A protein surface that mixes greasy and charged side chains sets a binder two problems at once. It has to cover the nonpolar groups closely enough to exclude water, and it has to do so without burying a charge that has no partner. Here that surface is a patch of helices and loops on the P27 family phage terminase small subunit from an unclassified Pseudarthrobacter, and the binder is a nanobody.

Target sequence, possibly one domain of the protein: MTKVRAPSGLNARGKAFWALITEGFELDSAELEVLKEACRTLDEIDALKAAADEHGPMVKGSTGQLVVNPALLEVRQARAAFERMVKALALPSEDDEHQTAAERSISEDASKAAQARWGKRASGG

Starting nanobody: DVQLQASGGGSVQAGGSLRLSCVASQNLFEFVVTGWYRQVPGSQRERVALIFRKKINYAGSVEGRFTISRDNAKNSIYLQMNNLKPEDSAVYYCRATDDDDYWGQGTQVTVSS

Co-folded model of the target and the binder:
Amino acid sequence: MTKVRAPSGLNARGKAFWALITEGFELDSAELEVLKEACRTLDEIDALKAAADEHGPMVKGSTGQLVVNPALLEVRQARAAFERMVKALALPSEDDEHQTAAERSISEDASKAAQARWGKRASGG
Amino acid sequence: DVQLQASGGGSVQAGGSLRLSCVASQNLFEFVVTGWYRQVPGSQRERVALIFRKKINYAGSVEGRFTISRDNAKNSIYLQMNNLKPEDSAVYYCRATDDDDYWGQGTQVTVSS
């Protein structure tokens, strides 16, 4: 499989994920653009986790009171975005969508999937 | 945290078969990539087989002999290894990846000639 060059500006986690996907699987150009954004999002998540680890779950607010560390809130949003992007990599094919029903043990009514789709996570992200 | 526990290793003569299992503490289908790697002491872990949604990739050295599968009801992935060769001897690790990267603790496979 021909190795696809990683986008510039990725850090360690983004580069590792890019390599994991592109070395094992073939992606078209639209999928590669989604992968690029997913890899950048992973790097953002790492940076936010590092900030949260350094300062802890509570930090001083503008008046000295303890408030939830904003980095923790941002991590949750970034994870939701990453999840949406990687699902797009796995789903967009018309044939895969019709075949996705064969994955019923995976995402059917047990995951509260609406017939318009994916119910387990807030797919409206 | 996610916990992955690999099992099913053992000793077998060349030409034999083994089936590895990896059970996860949460639903495996929620991970972007799941699969198996192996490592011989002194070497880097090498890819054996990966699942990315419906797509499966095998290392060339095992294609046609190994089969990866996933059973979401049992929250497990498996590696059926047939026609084993001495060069397949290694510690086999399962892996699951989402925004973090998780590894099982490994199971030894030893193939004697």

All the structures are computed, and every effect on binding is a judgment from a model's rating of the interface, with nothing measured. Residues are numbered sequentially along each chain, without an antibody numbering scheme.

At the start, the nanobody's CDR1 places Val32 and Val33 against target Phe17, Leu20, Phe82 and Val86. CDR2 gathers around target Phe25, while Asp99 and Asp100 in CDR3 form salt bridges with target Lys49 and Arg79. Every substitution is in the nanobody, and each design is built on and compared with the reference, meaning the best design so far.

The first design pairs p.Asp98Asn with p.Asp100Gly in CDR3, and in the model it appears to improve binding. Asn98 keeps the backbone hydrogen bond to target Arg13. Gly100 gives up the aspartate's salt bridges, but the nanobody shifts and this residue's backbone also bonds to Arg13. Exposed salt bridges compete with water, which may make them cheap to lose. This design becomes the reference.

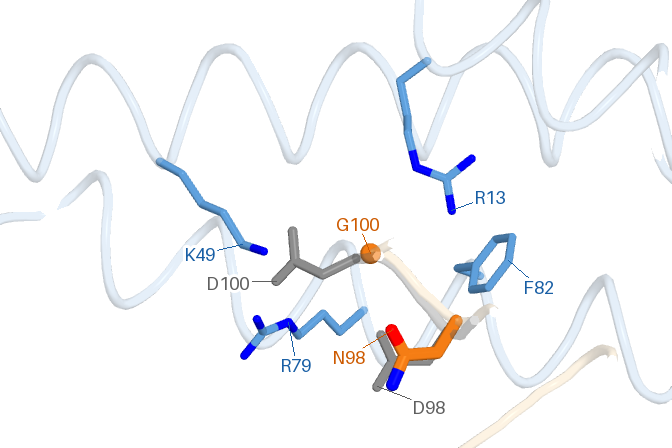
p.Asp98Asn and p.Asp100Gly near target Arg13, Lys49 and Arg79, with old side chains in gray, new ones in orange and target residues in blue. Only one of the repeated predictions is pictured each time, with dashes for its possible hydrogen bonds; the description keeps to bonds found in a majority of the models.

According to the structural model, p.Val32Leu in CDR1 with p.Arg53Gly in CDR2 decreases binding. In an altered pose, Leu32 keeps target Phe17 and Val86 but trades Phe82 for Leu89, and Gly53 only grazes target Ala90, where the arginine rested. Either change in packing could be responsible, and the reference stands.

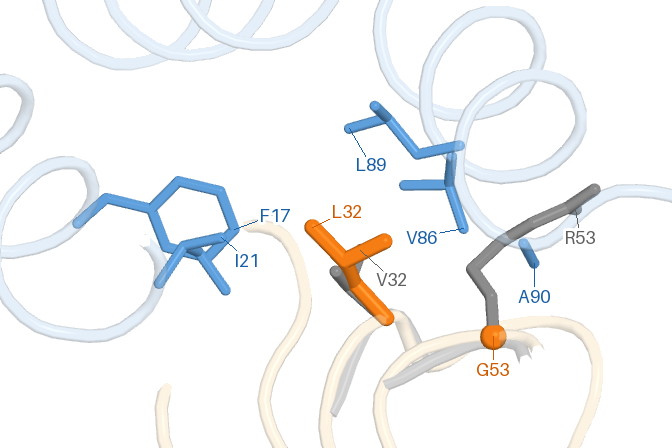
p.Val32Leu and p.Arg53Gly near target Phe17, Val86, Leu89 and Ala90, with the old binder laid onto the new pose.

Together, p.Ile51Ser, p.Ile56Leu, p.Thr97Ser and p.Asp99Pro are predicted to weaken binding greatly. CDR2 positions 51 and 56 hardly meet the target before or after. Ser97 lacks the threonine's methyl group and loses its packing against target Phe17 and Leu20. Pro99 exchanges salt bridges for contact with target Leu42, Ile45 and Phe82, but the pose moves and Asn98 loses its bond to target Arg13. Proline's rigid backbone may suit this loop poorly.

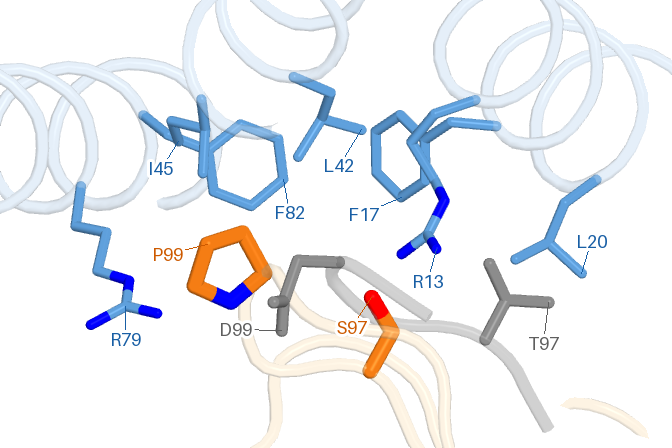
p.Asp99Pro and p.Thr97Ser near target Phe17, Leu20, Ile45 and Phe82.

Combining p.Val32Ile and p.Thr97Gln appears to impair modelled binding. Ile32 keeps the valine's partners, whereas the longer, polar Gln97 only brushes target Phe17 and Leu20. As the nanobody moves, its Arg95 leaves target Leu20, and the backbone bonds from positions 98 and 100 to target Arg13 disappear. A loosened CDR3 is the likely cost.

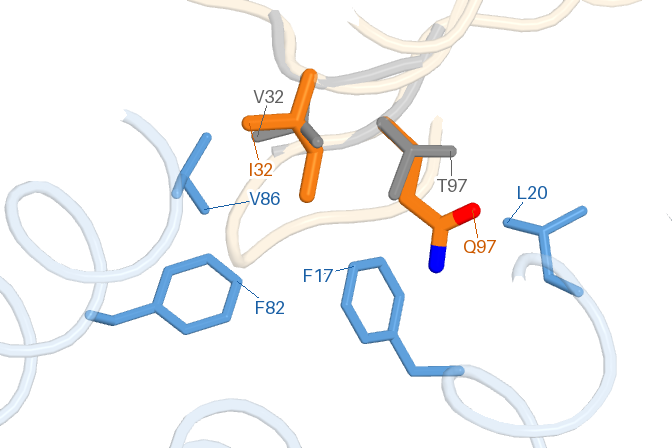
p.Val32Ile and p.Thr97Gln near target Phe17, Leu20 and Val86, with the old binder superposed on the new pose.

According to the model, p.Val32Thr with p.Phe52Gly sharply decreases binding. No reliable bound arrangement emerges, so the explanation has to come from what is removed. Val32 sat against target Phe17, Phe82 and Val86, and Phe52 in CDR2 covered target Ile21, Phe25, Leu89 and Ala90. Adding a hydroxyl to one and deleting the other's side chain probably undermines both nonpolar patches.

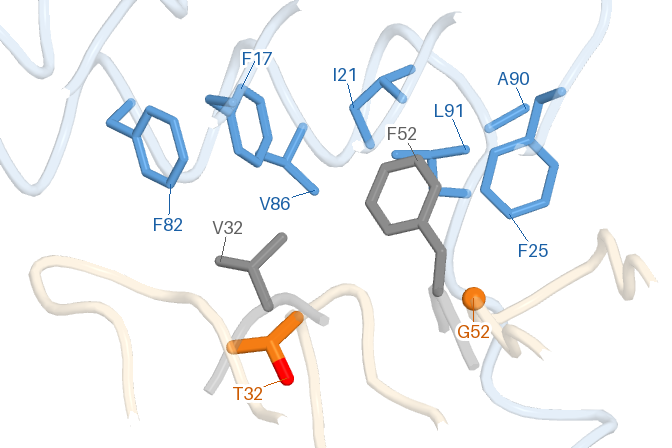
p.Phe52Gly and p.Val32Thr with target Phe17, Ile21, Phe25 and Val86.

A design carrying p.Phe52Leu, p.Arg53Gly, p.Asn57Ser and p.Asp99Tyr is predicted to strengthen binding. In a shifted pose, Leu52 holds target Ile21 and Phe25, Gly53 largely lets go of target Ala90, and Ser57 preserves the hydrogen bond to the backbone of target Gly24. Tyr99 replaces salt bridges with packing against target Arg79 and Phe82. An aromatic ring plausibly suits both neighbors, though the gain belongs to the whole set, which is carried forward.

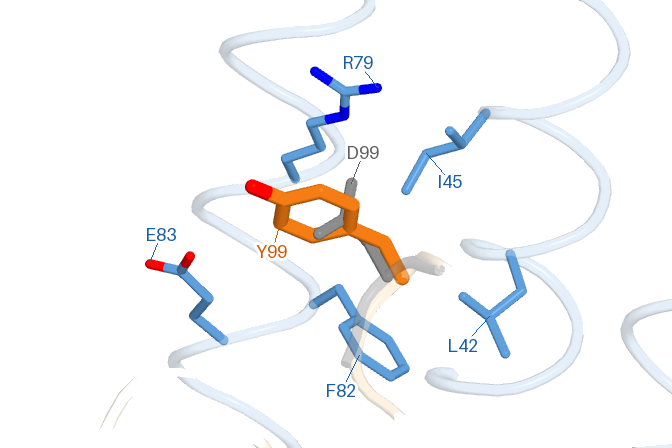
p.Asp99Tyr near target Arg79 and Phe82, with the old binder laid onto the new pose.

The pair p.Val32Leu and p.Lys55Arg appears to improve predicted binding. The pose adjusts, and Leu32 leaves target Phe17 to lie along Phe82, Glu83, Val86 and Lys87. In CDR2, Arg55 keeps the lysine's contact with target Phe25 and salt bridge to Glu31, and adds a hydrogen bond to the backbone of target Leu89. Framework Arg47 gains one to the backbone of target Glu23, while Leu52 slips off target Ile21. Leucine at 32 was earlier part of a loss, so its value may depend on its surroundings. This is the new reference.

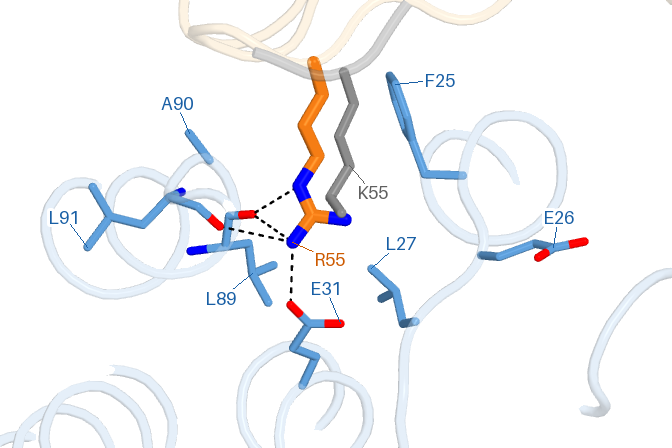
p.Lys55Arg among target Phe25, Glu31 and Leu89.

In the structural model, p.Val33Phe with p.Leu52Trp decreases binding substantially. Both rings touch more of the target: Phe33 reaches beyond Leu20 to Ile21 and Phe25, and Trp52 adds Ile21 and Val86. Their neighbors, however, lose ground, with Leu32 coming off target Phe82, Arg47 off Gly24 and Leu50 off Leu20. The extra bulk may prop the surfaces apart.

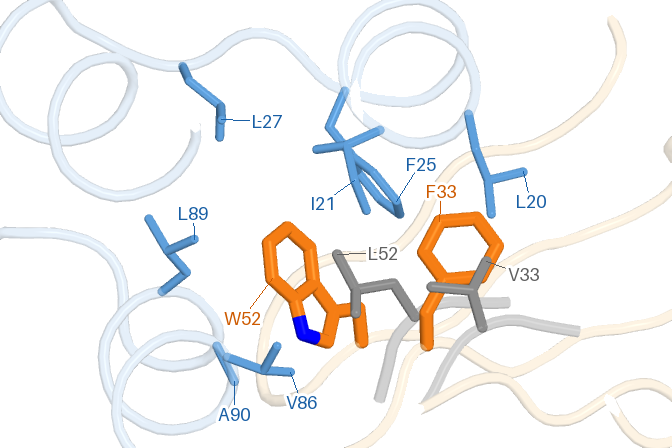
p.Leu52Trp and p.Val33Phe near target Leu20, Ile21, Phe25 and Val86.

Introducing p.Phe29Glu and p.Thr97Val is predicted to strengthen binding. Position 29 in CDR1 has no lasting contact with the target in either form. Val97 sits against target Phe17 and Leu20 just as threonine did, with a methyl in place of the hydroxyl. That should suit these nonpolar partners, although an indirect effect of Glu29 cannot be excluded. Both substitutions join the reference.

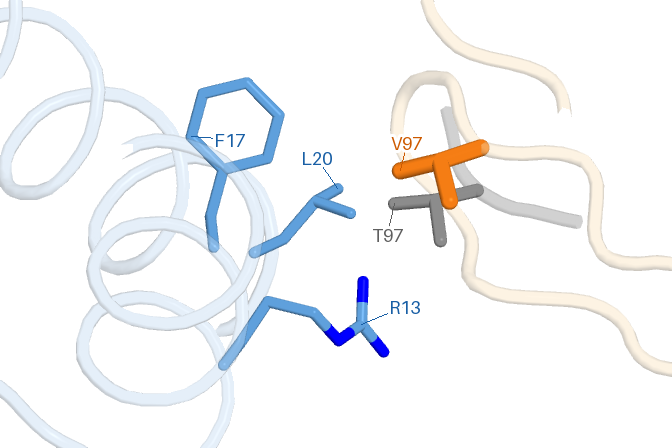
p.Thr97Val beside target Arg13, Phe17 and Leu20.

The combination of p.Leu52Met, p.Gly53Ile, p.Ile56Asn and p.Tyr99Gln appears to impair computed binding severely. Met52 loses target Leu89, Ile53 settles against target Ala90, and Asn56 remains peripheral. Gln99 keeps the tyrosine's contacts and adds a hydrogen bond to target Arg79. Meanwhile Leu50 leaves target Leu20 and Ser57 stops packing against target Gly24, so a poorer CDR2 fit may outweigh the new bond.

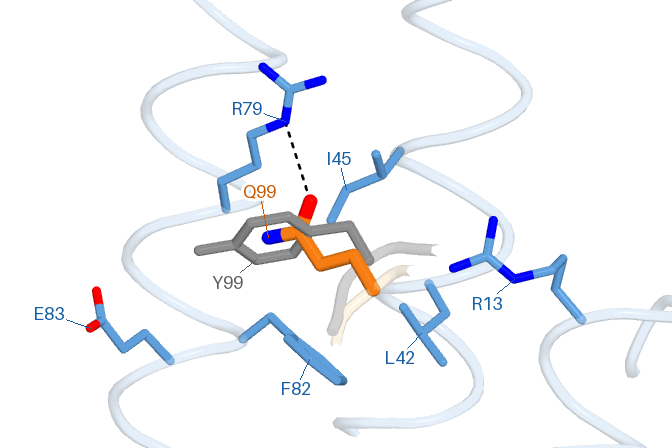
p.Tyr99Gln near target Arg13, Arg79 and Phe82.

According to the model, p.Lys54Phe with p.Tyr99Arg decreases binding. CDR2 position 54 rests on target Pro92 either way. Arg99 retains the backbone bond to target Arg13 and the packing against Arg79 and Phe82, but it brings a positive charge close to that of Arg79, and the pose changes. Repulsion is a reasonable suspect.

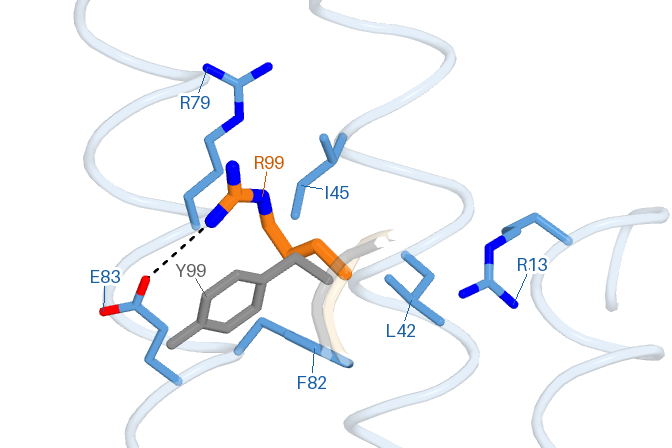
p.Tyr99Arg near target Arg79 and Phe82, with the old binder overlaid on the new pose.

Making p.Leu52Gln and p.Lys54Ile is expected to weaken binding. Ile54 still meets target Pro92. Gln52 gives up target Leu89 for Val86, bonding to its backbone, while Arg55 loses a hydrogen bond it makes in the reference to the backbone of target Glu26. An amide costs energy to strip of water, and the new bond may not repay that in so greasy a spot.

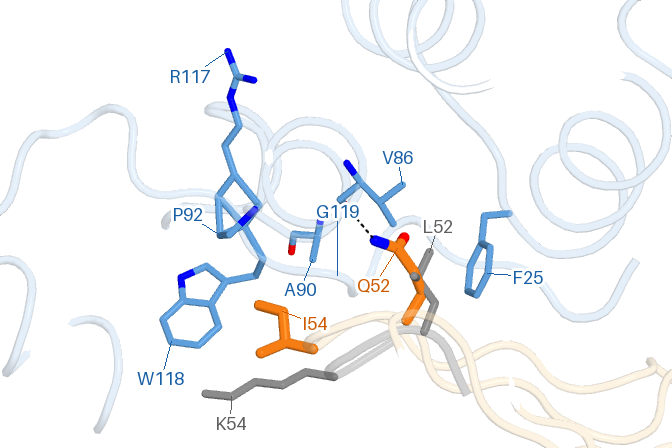
p.Leu52Gln and p.Lys54Ile near target Phe25, Val86, Ala90 and Pro92.

Pairing p.Leu32Pro with p.Arg95Lys appears to impair modelled binding. Pro32 keeps target Val86 but no longer reaches Phe82 or Glu83, and Lys95 in CDR3 scarcely meets target Leu20, which the arginine lay against. Both substitutions thin the packing, so either could contribute.

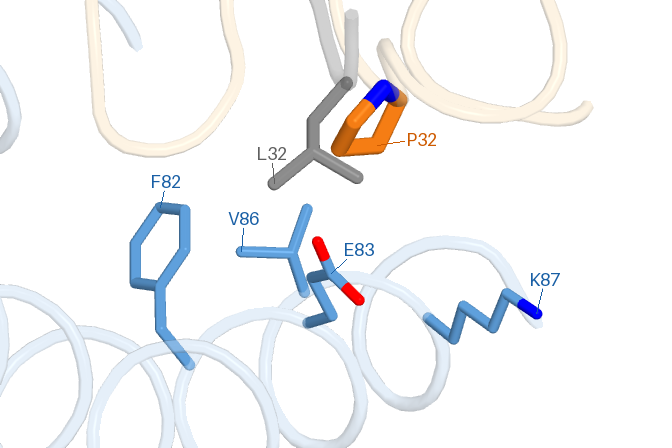
p.Leu32Pro beside target Phe82, Glu83 and Val86.

The structural model has p.Leu52Thr with p.Gly53Arg decreasing binding by a wide margin. The shorter Thr52 holds target Phe25 but loses Leu89 and Ala90, and Arg53 merely skims target Lys87. The nanobody shifts, and Arg55 loses its bond to the backbone of target Leu89. CDR2 seems to have lost its grip on the end of that helix.

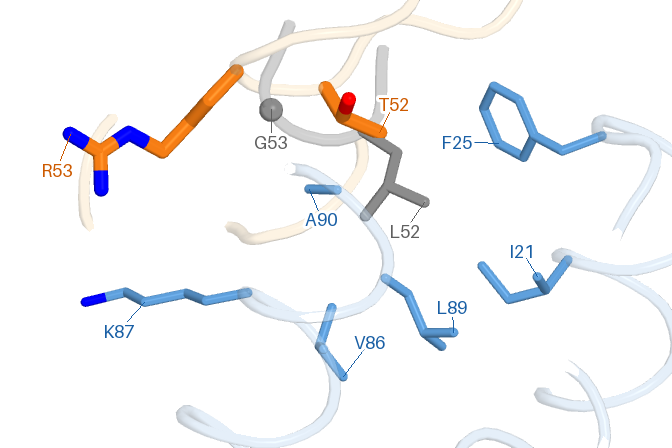
p.Leu52Thr and p.Gly53Arg near target Phe25, Lys87, Leu89 and Ala90.

Restoring two starting residues through p.Leu32Val and p.Leu52Phe is predicted to weaken binding. Val32 touches only target Val86, giving up Phe82 and Glu83. Phe52 adds target Ile21 to the leucine's contacts, but Arg55 loses its bond to target Glu26. The remodelled interface seems to prefer the leucines, at least as a pair.

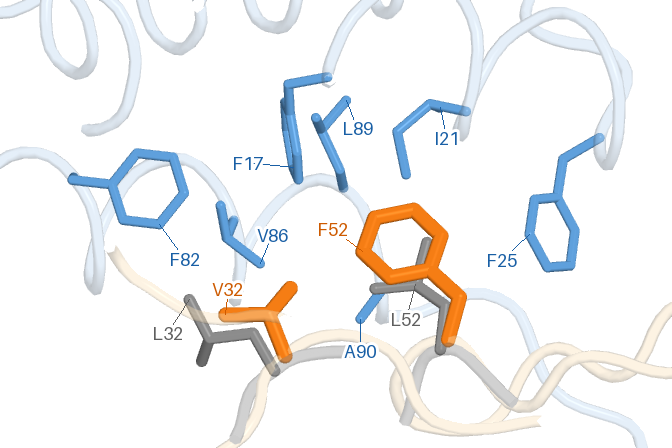
p.Leu52Phe and p.Leu32Val near target Ile21, Phe25, Phe82 and Val86.

The conservative pair p.Leu32Ile and p.Arg55Lys appears to impair predicted binding. Ile32, which branches closer to the backbone, also reaches only target Val86. Lys55 keeps the salt bridge to target Glu31 and the bond to Leu89 but loses Glu26 and Ala90, and in the shifted pose Leu52 leaves target Leu89. Arginine's broad guanidinium group can probably bridge partners that lysine cannot.

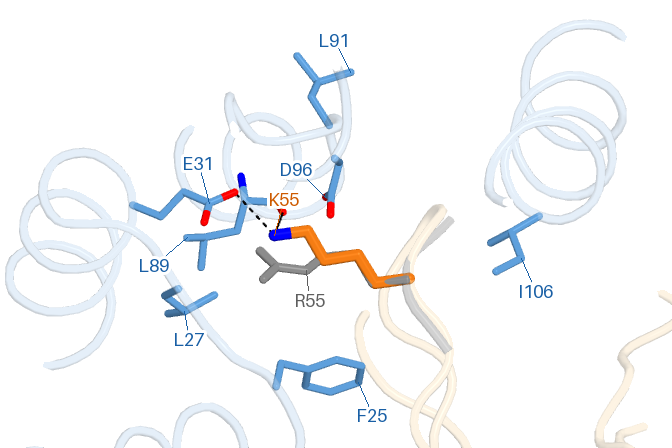
p.Arg55Lys near target Phe25, Glu31 and Leu89, with the old binder laid onto the new pose.

According to the model, p.Ser57Pro with p.Val97Asp greatly decreases binding. Pro57 cannot donate a hydrogen bond and loses target Gly24, and as the pose moves Arg47 loses its bond to target Glu23. Asp97 gains a salt bridge to target Arg13, and Tyr99 a hydrogen bond to target Glu83. The aspartate's charge, though, lies against target Phe17 and Leu20, which is probably costly.

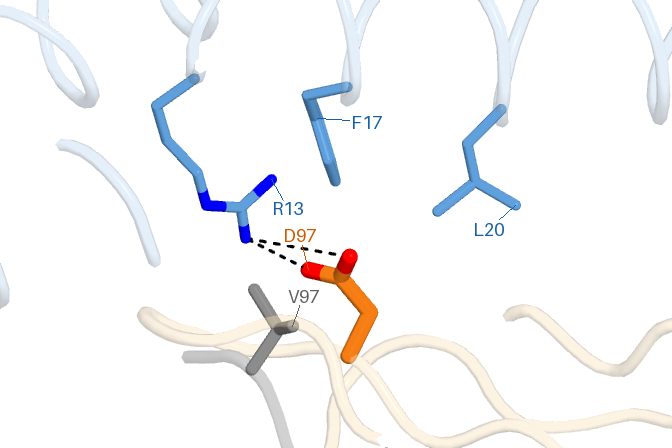
p.Val97Asp beside target Arg13, Phe17 and Leu20.

Combining p.Val97Lys and p.Tyr99Asp is predicted to weaken binding markedly. Lys97 still lies against target Phe17 and Leu20 but puts its positive charge near Arg13. Asp99 keeps the tyrosine's partners and forms a salt bridge with target Arg79, while Arg55 loses its bond to target Glu26. The salt bridge seems too little to offset a misplaced charge and a lost ring.

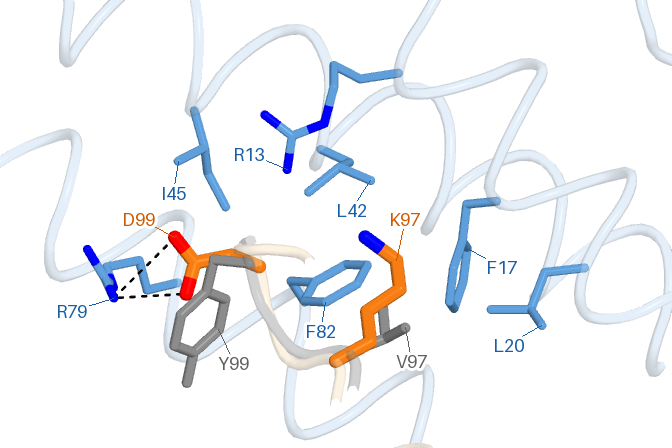
p.Tyr99Asp and p.Val97Lys near target Arg13, Phe17, Leu20 and Arg79.

The best design overall is the reference reached with p.Phe29Glu and p.Thr97Val. It also carries p.Val32Leu, p.Phe52Leu, p.Arg53Gly, p.Lys55Arg, p.Asn57Ser, p.Asp98Asn, p.Asp99Tyr and p.Asp100Gly. Its interface is modelled with confidence, and it is predicted to bind far better than the starting nanobody.

Its sequence: DVQLQASGGGSVQAGGSLRLSCVASQNLEEFLVTGWYRQVPGSQRERVALILGKRISYAGSVEGRFTISRDNAKNSIYLQMNNLKPEDSAVYYCRAVNYGDYWGQGTQVTVSS

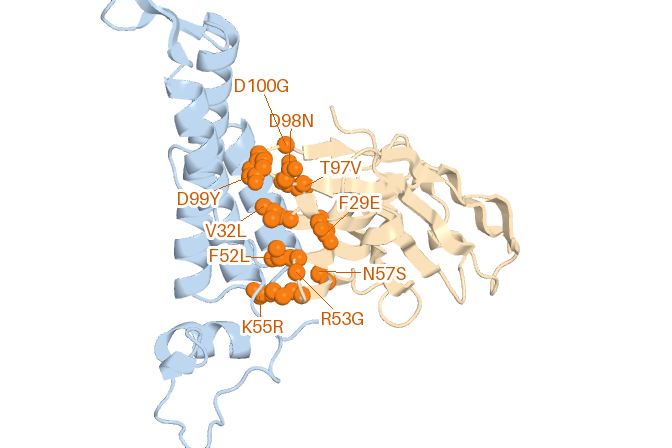
The final complex, with the target in pale blue, the binder in pale orange and side chains that differ from the start as orange spheres.

Because substitutions always came in groups, the preferences at single positions are inferences. The predictions favor a core of modestly sized nonpolar side chains: Leu52 on target Phe25, Leu89 and Ala90, Leu32 along target Phe82, Glu83 and Val86, and Val97 on target Phe17 and Leu20. Val33, Leu50 and Arg95 complete the cover over Leu20. Around that core they favor an aromatic Tyr99 against target Arg79 and Phe82, a hydrogen bond donor at 57 for the backbone of target Gly24, and Arg55 to link target Glu31 with the backbones of Glu26 and Leu89.

They disfavor charged or strongly polar residues at 97, very small or polar ones at 52, large rings at 33 and 52 together, and positive charge beside target Arg13 or Arg79. An added salt bridge or hydrogen bond is no guarantee of a gain here, and the favored designs keep their nonpolar packing and backbone hydrogen bonds working together.